# Sequence changes in a minibinder against PqqD

The target was coenzyme PQQ synthesis protein D (PqqD) from Actinomycetes.

Target sequence: MLQLRDGVQRVTTAGSALLFDTRSGGYFTLNPTAATVLDTLAETGDPGSAAARLAATYGIDAARATADVTALTIRMTELHLVEDR

Starting binder sequence: MRARALTAREMRIHRRYIRRVQRILREYEEGGAMSEEELLERLREEYLEFRAEAPGGPGPEFFRLL

In silico complex, binder last:
């Protein structure tokens, strides 16, 4: 199940969300689609569910939603913001 | 890039930066008066001050919208 690493804070903002990594000191803004993907992955651990939620919520094509989930997951992993347990 | 051990001074600067950012975030969440634009501006200012005080220290080089 994919989760934010210990020490990463999530703050709700008007534009969607901000993550603050208390170990590195970096902060990252998430647009609504990125926040939806993160939250759905944290709830379900399932990229398919995240893609389905994204497509349903924003009316985007299923293949595009899957690609977006994959890209965001990879990027968050590269930034050391998430871990899989 | 290899991680380097922080000096005692660098650790103090880093911890102060972390605490200051956390205070700004708490103020944003609890206060309701700060806009997201103001939040991001204050975070950027804190980051730049931190980098100026510890220019050789570790930290992300770039912050962006995910």
């Amino acid at each position: 199940m994919l989760q934010l690493r210990d020490g990463v804070q999530r703050v709700t903002t008007a534009g969607s969300a901000l993550l603050f990594d208390t170990r590195s000191g970096g902060y990252f803004t998430l647009n609504p689609t990125a926040a939806t993907v993160l939250d759905t992955l944290a709830e379900t651990g399932d990229p398919g569910s995240a893609a389905a939620r994204l497509a349903a919520t924003y009316g985007i094509d299923a293949a595009r939603a899957t690609a977006d989930v994959t890209a965001l997951t990879i990027r968050m992993t590269e930034l050391h913001l998430v871990e899989d347990r | 890039m290899r991680a380097r051990a922080l000096t005692a001074r660098e650790m103090r600067i880093h911890r102060r930066y972390i605490r200051r950012v956390q205070r700004i975030l708490r103020e944003y969440e609890e206060g309701g008066a700060m806009s997201e634009e103001e939040l991001l501006e204050r975070l950027r200012e804190e980051y730049l001050e931190f980098r100026a005080e510890a220019p050789g220290g570790p930290g992300p080089e770039f912050f962006r919208l995910l």

All structures and binding effects described here were predicted by computation, not measured.

## Arg64Ala/Leu66Gln

Arg64Ala/Leu66Gln was computed to be neutral, so the starting binder remained the parent sequence. In the binder's C-terminal tail, Arg64 had only grazed target Thr29 and Arg75, and Leu66 target Asn31, Ala34 and Leu72. Their replacements sat just as loosely, which suggests there was little to lose.

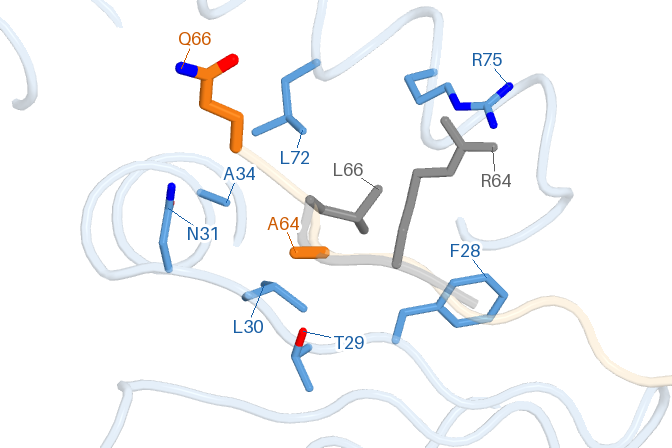
Arg64Ala/Leu66Gln near target Thr29, Asn31 and Arg75, with old side chains gray, new ones orange and target residues blue. The close-ups each come from a single predicted structure, whose polar contacts are dashed; the discussion ignores those that don't recur across predictions.

## Leu25Trp/Leu65Ser

Leu25Trp/Leu65Ser was computed to be strongly unfavorable and was dropped. Leu25, in the binder's first helix, had rested against target Val11 and Phe20, and Leu65, in its short tail strand, against target Leu30. The variant could not be placed reliably. Tryptophan may have been too bulky, or serine too small and polar.

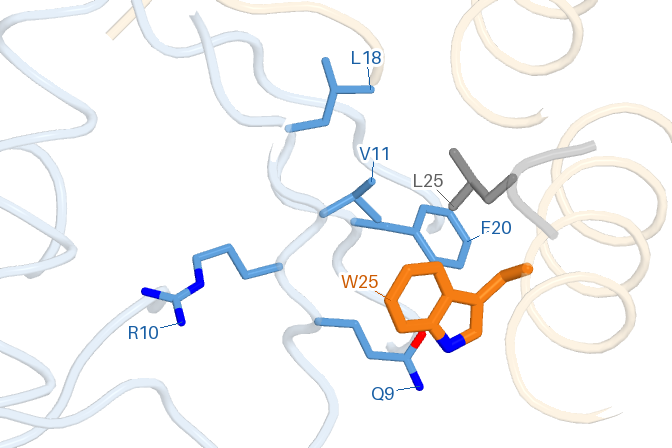
Leu25Trp beside target Val11, Leu18 and Phe20.

## Leu25Phe/Glu36Pro

The computed effect of Leu25Phe/Glu36Pro was also strongly unfavorable, with no dependable binding mode. An aromatic ring may again have crowded target Val11 and Phe20. However, proline also removed the second-helix carboxylate that had hydrogen-bonded to target Thr13 and the Ala14 and Gly15 backbone, so either change could have been responsible.

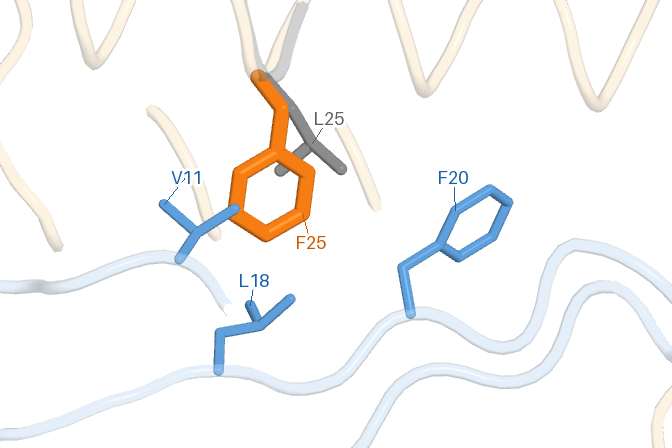
Leu25Phe overlaid on the parent's pose, near target Val11, Leu18 and Phe20.

## Leu43Phe/Leu66Lys

Leu43Phe/Leu66Lys was computed to be highly unfavorable. In the second helix, Phe43 kept leucine's contact with target Tyr27 and added target Leu18, but the backbone of binder Arg44 lost its hydrogen bond to that tyrosine. Perhaps the larger ring displaced the helix. At the binder's tip, Lys66 only brushed target Asn31.

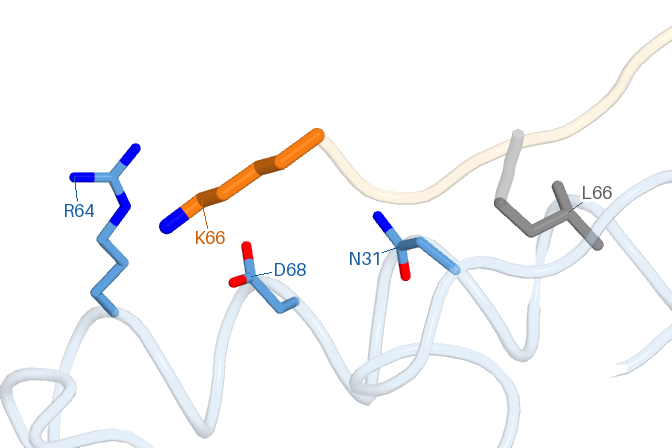
Leu66Lys near target Asn31, Arg64 and Asp68, with the parent overlaid on the new pose.

## Tyr28Phe/Leu65Arg

Combining Tyr28Phe and Leu65Arg was computed to be strongly unfavorable. Binder Phe28 still lay against target Val11 and Thr13 but lacked the hydroxyl that had bonded to the target's Ala14 backbone. Binder position 65 exchanged packing against target Leu30 for a backbone hydrogen bond to target Arg75. Binder Arg64 gained a backbone bond to target Thr29, while binder Gln22 and Leu40 lost packing, leaving several possible causes.

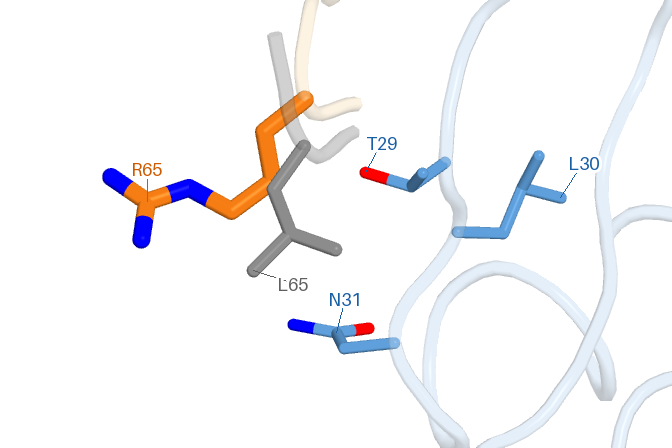
Leu65Arg beside target Thr29, Leu30 and Asn31.

## Ile18Val/Phe62Pro

Ile18Val/Phe62Pro was computed to be favorable and became the parent sequence. Val18 kept isoleucine's contacts with target Phe20 and Thr22. In the loop before the binder's strand, Phe62 had made no lasting contact, whereas Pro62 settled against target Tyr27. Along the first helix, His14 bonded to the target's Thr22 backbone, Tyr17 reached target Phe20, and Gln22 moved from that ring to target Gln9. Proline stacks well on aromatic rings and may have steadied the loop, though this variant did not separate the two changes.

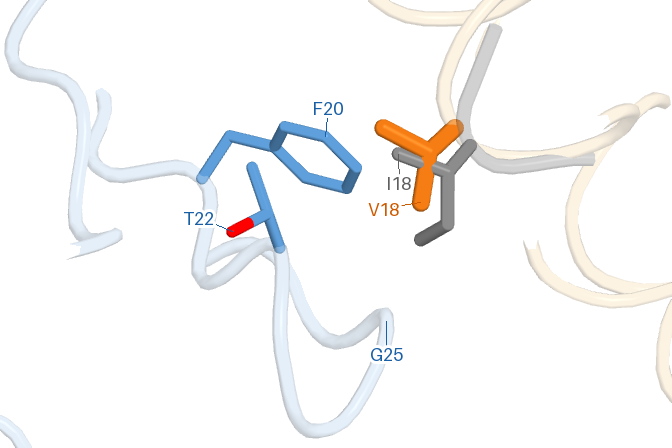
Ile18Val beside target Phe20, Thr22 and Gly25.

## Tyr17Leu/Glu36Trp/Leu43Glu/Phe50Thr

Against the new parent sequence, Tyr17Leu/Glu36Trp/Leu43Glu/Phe50Thr was computed to be strongly unfavorable. No trustworthy complex emerged. The changes removed groups that had bonded to the backbone of target Gly25 and Gly15, and put a charge where leucine had covered target Leu18 and Tyr27. Binder Phe50 had hardly met the target, though it may have supported the fold.

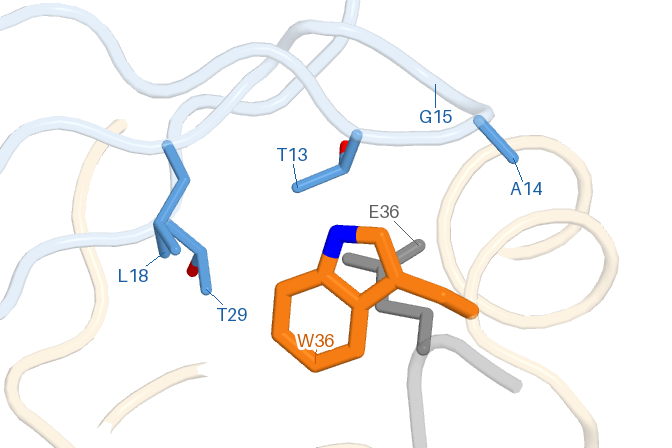
Glu36Trp near target Thr13, Ala14 and Gly15.

## Val21Lys/Phe63Leu

Val21Lys/Phe63Leu was likewise computed to be strongly unfavorable, and its placement was uncertain. Binder Val21 had sat on target Phe20, a nonpolar surface where burying lysine would probably be costly. In the strand, leucine may also have fallen short of target Phe28, Arg75 and Leu79, which binder Phe63 had spanned.

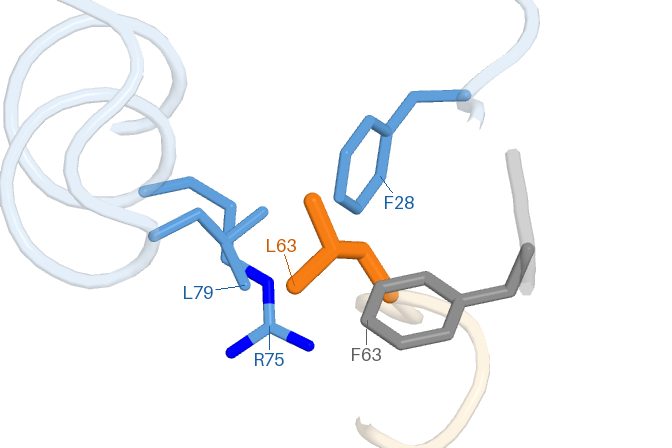
Phe63Leu overlaid on the parent's pose, near target Phe28, Arg75 and Leu79.

## Tyr17Leu/Arg44Leu

The computed outcome for Tyr17Leu/Arg44Leu was highly unfavorable. Binder Leu17 still touched target Gly25 but lost tyrosine's hydrogen bond there and its packing against target Phe20. Binder Gln22 also slipped off target Gln9. Binder Leu44 kept the backbone bond to target Tyr27, making position 17 the likelier cause, though not a proven one.

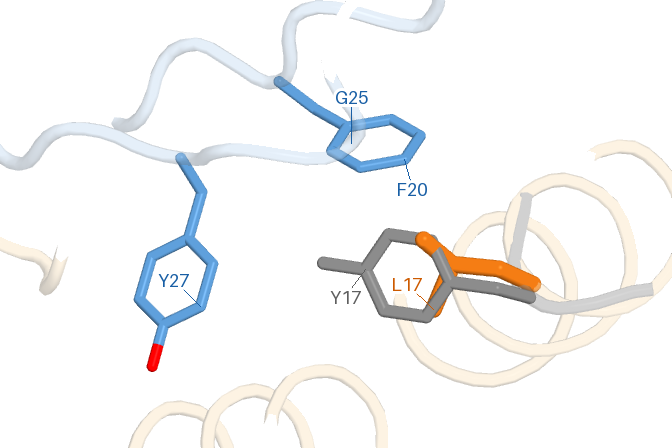
Tyr17Leu beside target Phe20, Gly25 and Tyr27.

## Leu43Met/Glu46Ala/Arg64Gln/Leu66Ile

Leu43Met/Glu46Ala/Arg64Gln/Leu66Ile was computed to be neutral and was not kept. Flexible Met43 preserved the packing against target Leu18 and Tyr27, and binder position 46 stayed out of the interface. Gln64 and Ile66 paired their backbones with the target's Tyr27 to Asn31 stretch, and Ile66 moved from target Ala34 to Phe28, Leu72 and Leu79. Binder Phe63 and Leu65 gave up earlier contacts, so the tail seemed to trade one arrangement for an equivalent one.

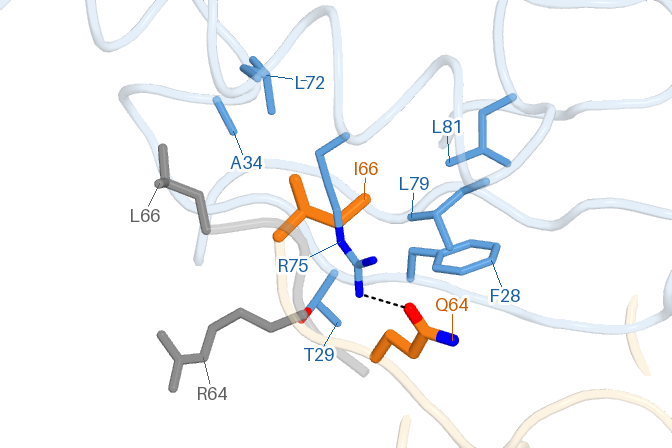
Arg64Gln/Leu66Ile near target Phe28, Thr29, Leu72, Arg75 and Leu79.

## Tyr28Phe/Leu40Phe/Leu43Tyr/Arg64Lys

Tyr28Phe/Leu40Phe/Leu43Tyr/Arg64Lys was computed to be unfavorable. Binder Phe28 again lacked the bond to target Ala14, and an aromatic residue at 43 again coincided with binder Arg44 losing its bond to target Tyr27. Binder Phe40 made only glancing contact. Lys64 gained backbone pairing with target Tyr27 and Thr29, apparently too little to compensate.

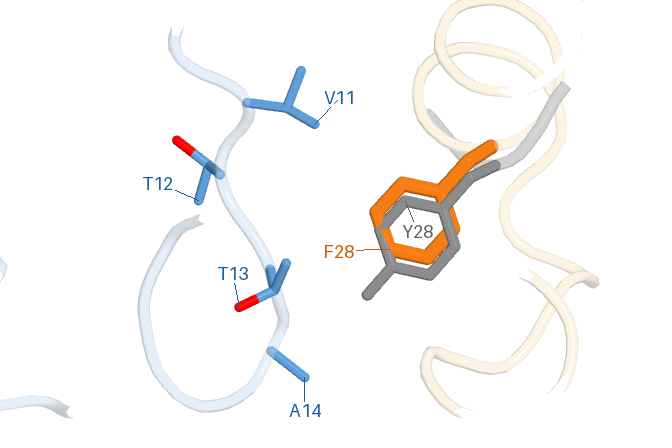
Tyr28Phe beside target Val11, Thr13 and Ala14.

## Glu36Leu/Arg42Lys/Leu43Met/Tyr47Phe

Glu36Leu/Arg42Lys/Leu43Met/Tyr47Phe made no appreciable computed difference, and the parent sequence stayed. Leu36 held on to target Thr13 without glutamate's bond to target Gly15, suggesting that bond was dispensable. In the same helix, Met43 again stood in for leucine, Lys42 stayed clear of the target, and Phe47 loosened from target Tyr27.

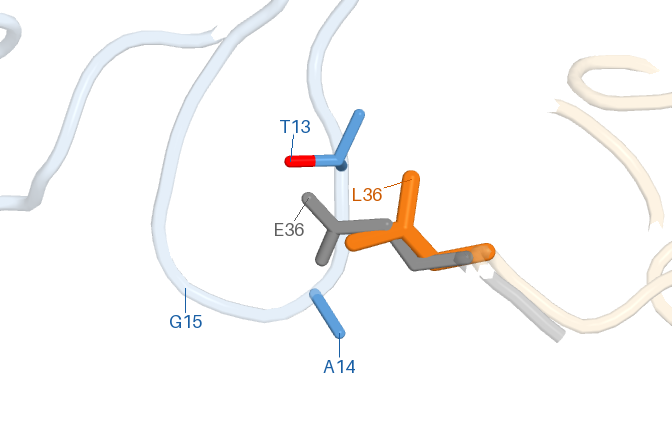
Glu36Leu beside target Thr13, Ala14 and Gly15.

## Pro62Phe/Leu65Pro

Pro62Phe/Leu65Pro was computed to be unfavorable. The restored Phe62 still reached target Tyr27, along with Gly26. Binder Leu65 had paired with the backbone of target Thr29 and nestled against target Leu30, Leu72 and Met76, and Pro65 lost all of this. Proline has no amide hydrogen and fits strands poorly, a plausible explanation, although the reversion may have contributed.

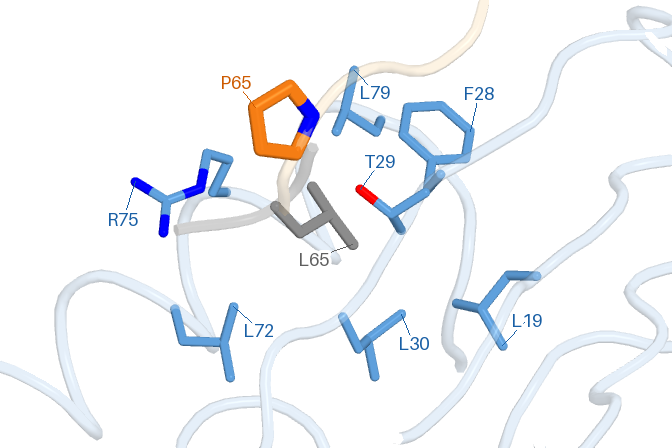
Leu65Pro near target Thr29, Leu30 and Leu72.

## Val18Trp/Gln22Leu/Arg44Met/Tyr47Gln

Computed to be strongly unfavorable, Val18Trp/Gln22Leu/Arg44Met/Tyr47Gln gave no reliable complex. Tryptophan may have overfilled valine's place on target Phe20 and Thr22. Leucine could not reproduce glutamine's hydrogen bond to target Gln9, and binder position 47 lost the ring that had met target Tyr27.

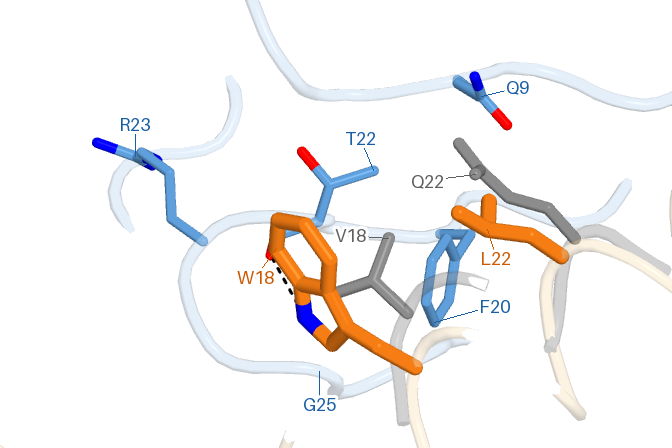
Val18Trp/Gln22Leu near target Gln9, Phe20 and Thr22.

## Gly59Val/Arg64Gln

Gly59Val/Arg64Gln was computed to be neutral and was set aside. Binder loop position 59 had no persistent contact before or after, and Gln64, like arginine, only skimmed target Thr29.

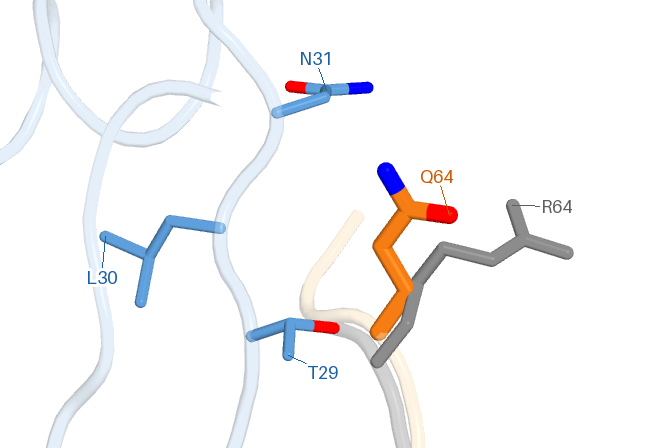
Arg64Gln beside target Thr29, Leu30 and Asn31.

## Tyr28Met/Glu36Arg/Pro62Tyr/Arg64Gln

For Tyr28Met/Glu36Arg/Pro62Tyr/Arg64Gln, the computed effect was unfavorable. Met28 kept the packing against target Val11 and Thr13 but not the bond to target Ala14. Arg36 let go of target Thr13 and Gly15, Tyr62 lost proline's contact with target Tyr27, and Gln64 stayed peripheral. These separate losses may have added up.

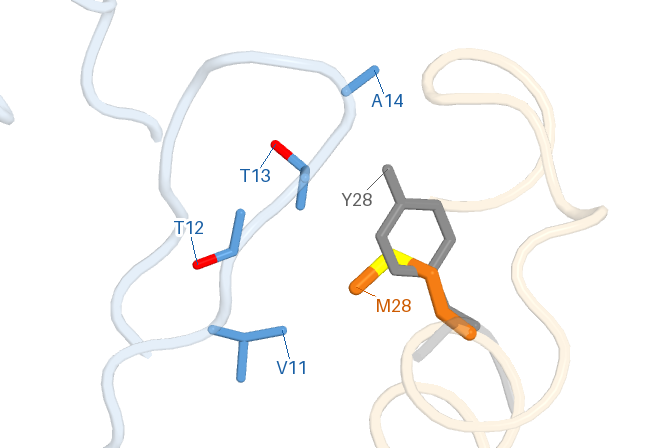
Tyr28Met beside target Val11, Thr13 and Ala14.

## Tyr17Arg/Gln22Met/Leu65His/Leu66Val

Tyr17Arg/Gln22Met/Leu65His/Leu66Val was computed to be neutral and was not carried forward. Unlike leucine earlier, Arg17 kept the hydrogen bond to target Gly25, suggesting that a donor mattered more there than a ring. Met22 lay against target Gln9 and Phe20. His65 turned to polar contacts, while Val66 took over target Leu30 and Met76. Binder Leu43 replaced Arg44 in bonding to target Tyr27, and binder Tyr28 lost its bond to target Ala14 without a net penalty.

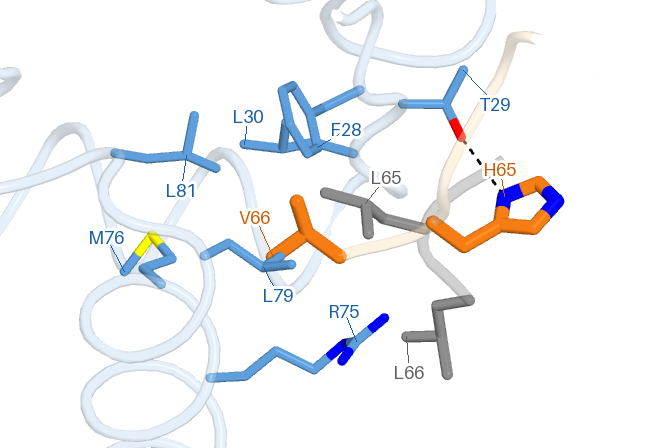
Leu65His/Leu66Val near target Thr29, Leu30, Arg75 and Met76, with the parent overlaid on the new pose.

## His14Phe/Leu66Ile

The computed effect of His14Phe/Leu66Ile was neutral, leaving the parent sequence in place. Phe14 swapped histidine's bond to the target's Thr22 backbone for packing across target Arg23, Ser24 and Gly25. Ile66 gained backbone pairing and reached target Phe28, Leu30 and Leu79, but binder Phe63 left target Arg75 and Leu79, possibly cancelling the gain.

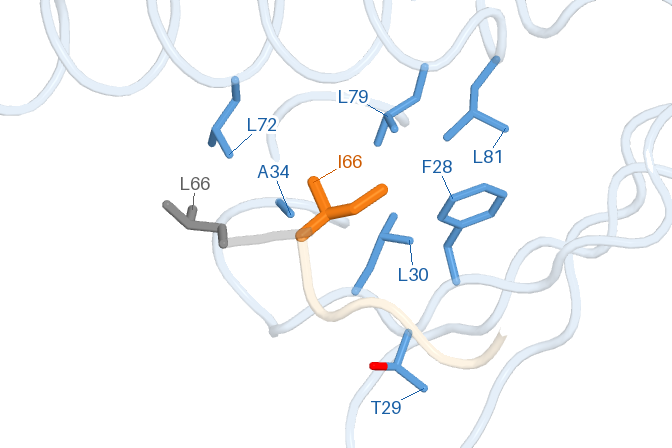
Leu66Ile near target Phe28, Leu30 and Leu79.

## His14Phe/Glu29Gln/Glu36Asp/Leu65Arg

His14Phe/Glu29Gln/Glu36Asp/Leu65Arg was computed to be favorable and was adopted. Phe14 again covered target Arg23 through Gly25, and Gln29 kept glutamate's contact with target Val11. The shorter Asp36 left target Thr13 and bonded to the backbone of target Ala14 as well as Gly15, a natural role for a carboxylate facing a loop. Arg65 surrendered leucine's packing and backbone pairing, but binder Pro62 gained a backbone bond with target Tyr27, which binder Phe63 now touched too. No single change could be credited, since His14Phe had appeared in a neutral variant and Leu65Arg in a strongly unfavorable one.

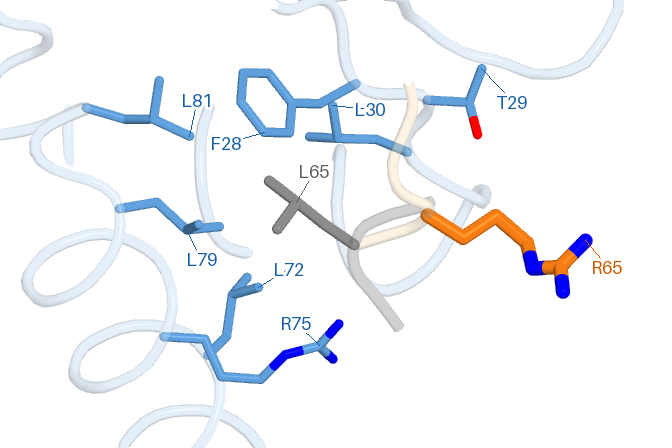
Leu65Arg near target Thr29, Leu30 and Arg75.

## The resulting binder and the target's preferences

The best predicted design combined Ile18Val/Phe62Pro with His14Phe/Glu29Gln/Glu36Asp/Leu65Arg. It was computed to be favorable relative to the start, with a confidently modelled interface.

Final binder sequence: MRARALTAREMRIFRRYVRRVQRILREYQEGGAMSDEELLERLREEYLEFRAEAPGGPGPEPFRRL

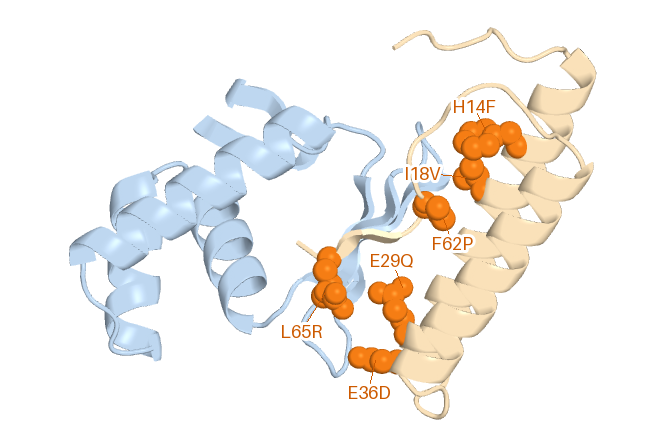
The final complex, with the target pale blue, the binder pale orange and side chains that differ from the start as orange spheres.

On the binder's first helix, the predictions favored modest aliphatic side chains at 18, 21 and 25, covering the target surface around Phe20 and Val11. On either side they favored a long hydrogen-bond donor at 17, aimed at target Gly25, and tyrosine at 28, near target Ala14. Phenylalanine at 14 suited the target's Arg23 to Gly25 turn, though its own benefit was not established.

On the second helix, they favored leucine or methionine at 43 against target Tyr27. Aspartate at 36 and proline at loop position 62 each belonged to a favorable combination. The tail paired its backbone with target Tyr27 and Thr29 and covered the nonpolar patch around target Phe28 and Leu30. It accepted varied side chains at 64 to 66, and new contacts there often just displaced old ones.

The predictions argued against aromatics at 18, 25 or 43, charges at 21 or 43, leucine at 17, replacing Tyr28, and proline at 65. Each was tested only alongside other changes, so these warnings remain inferences.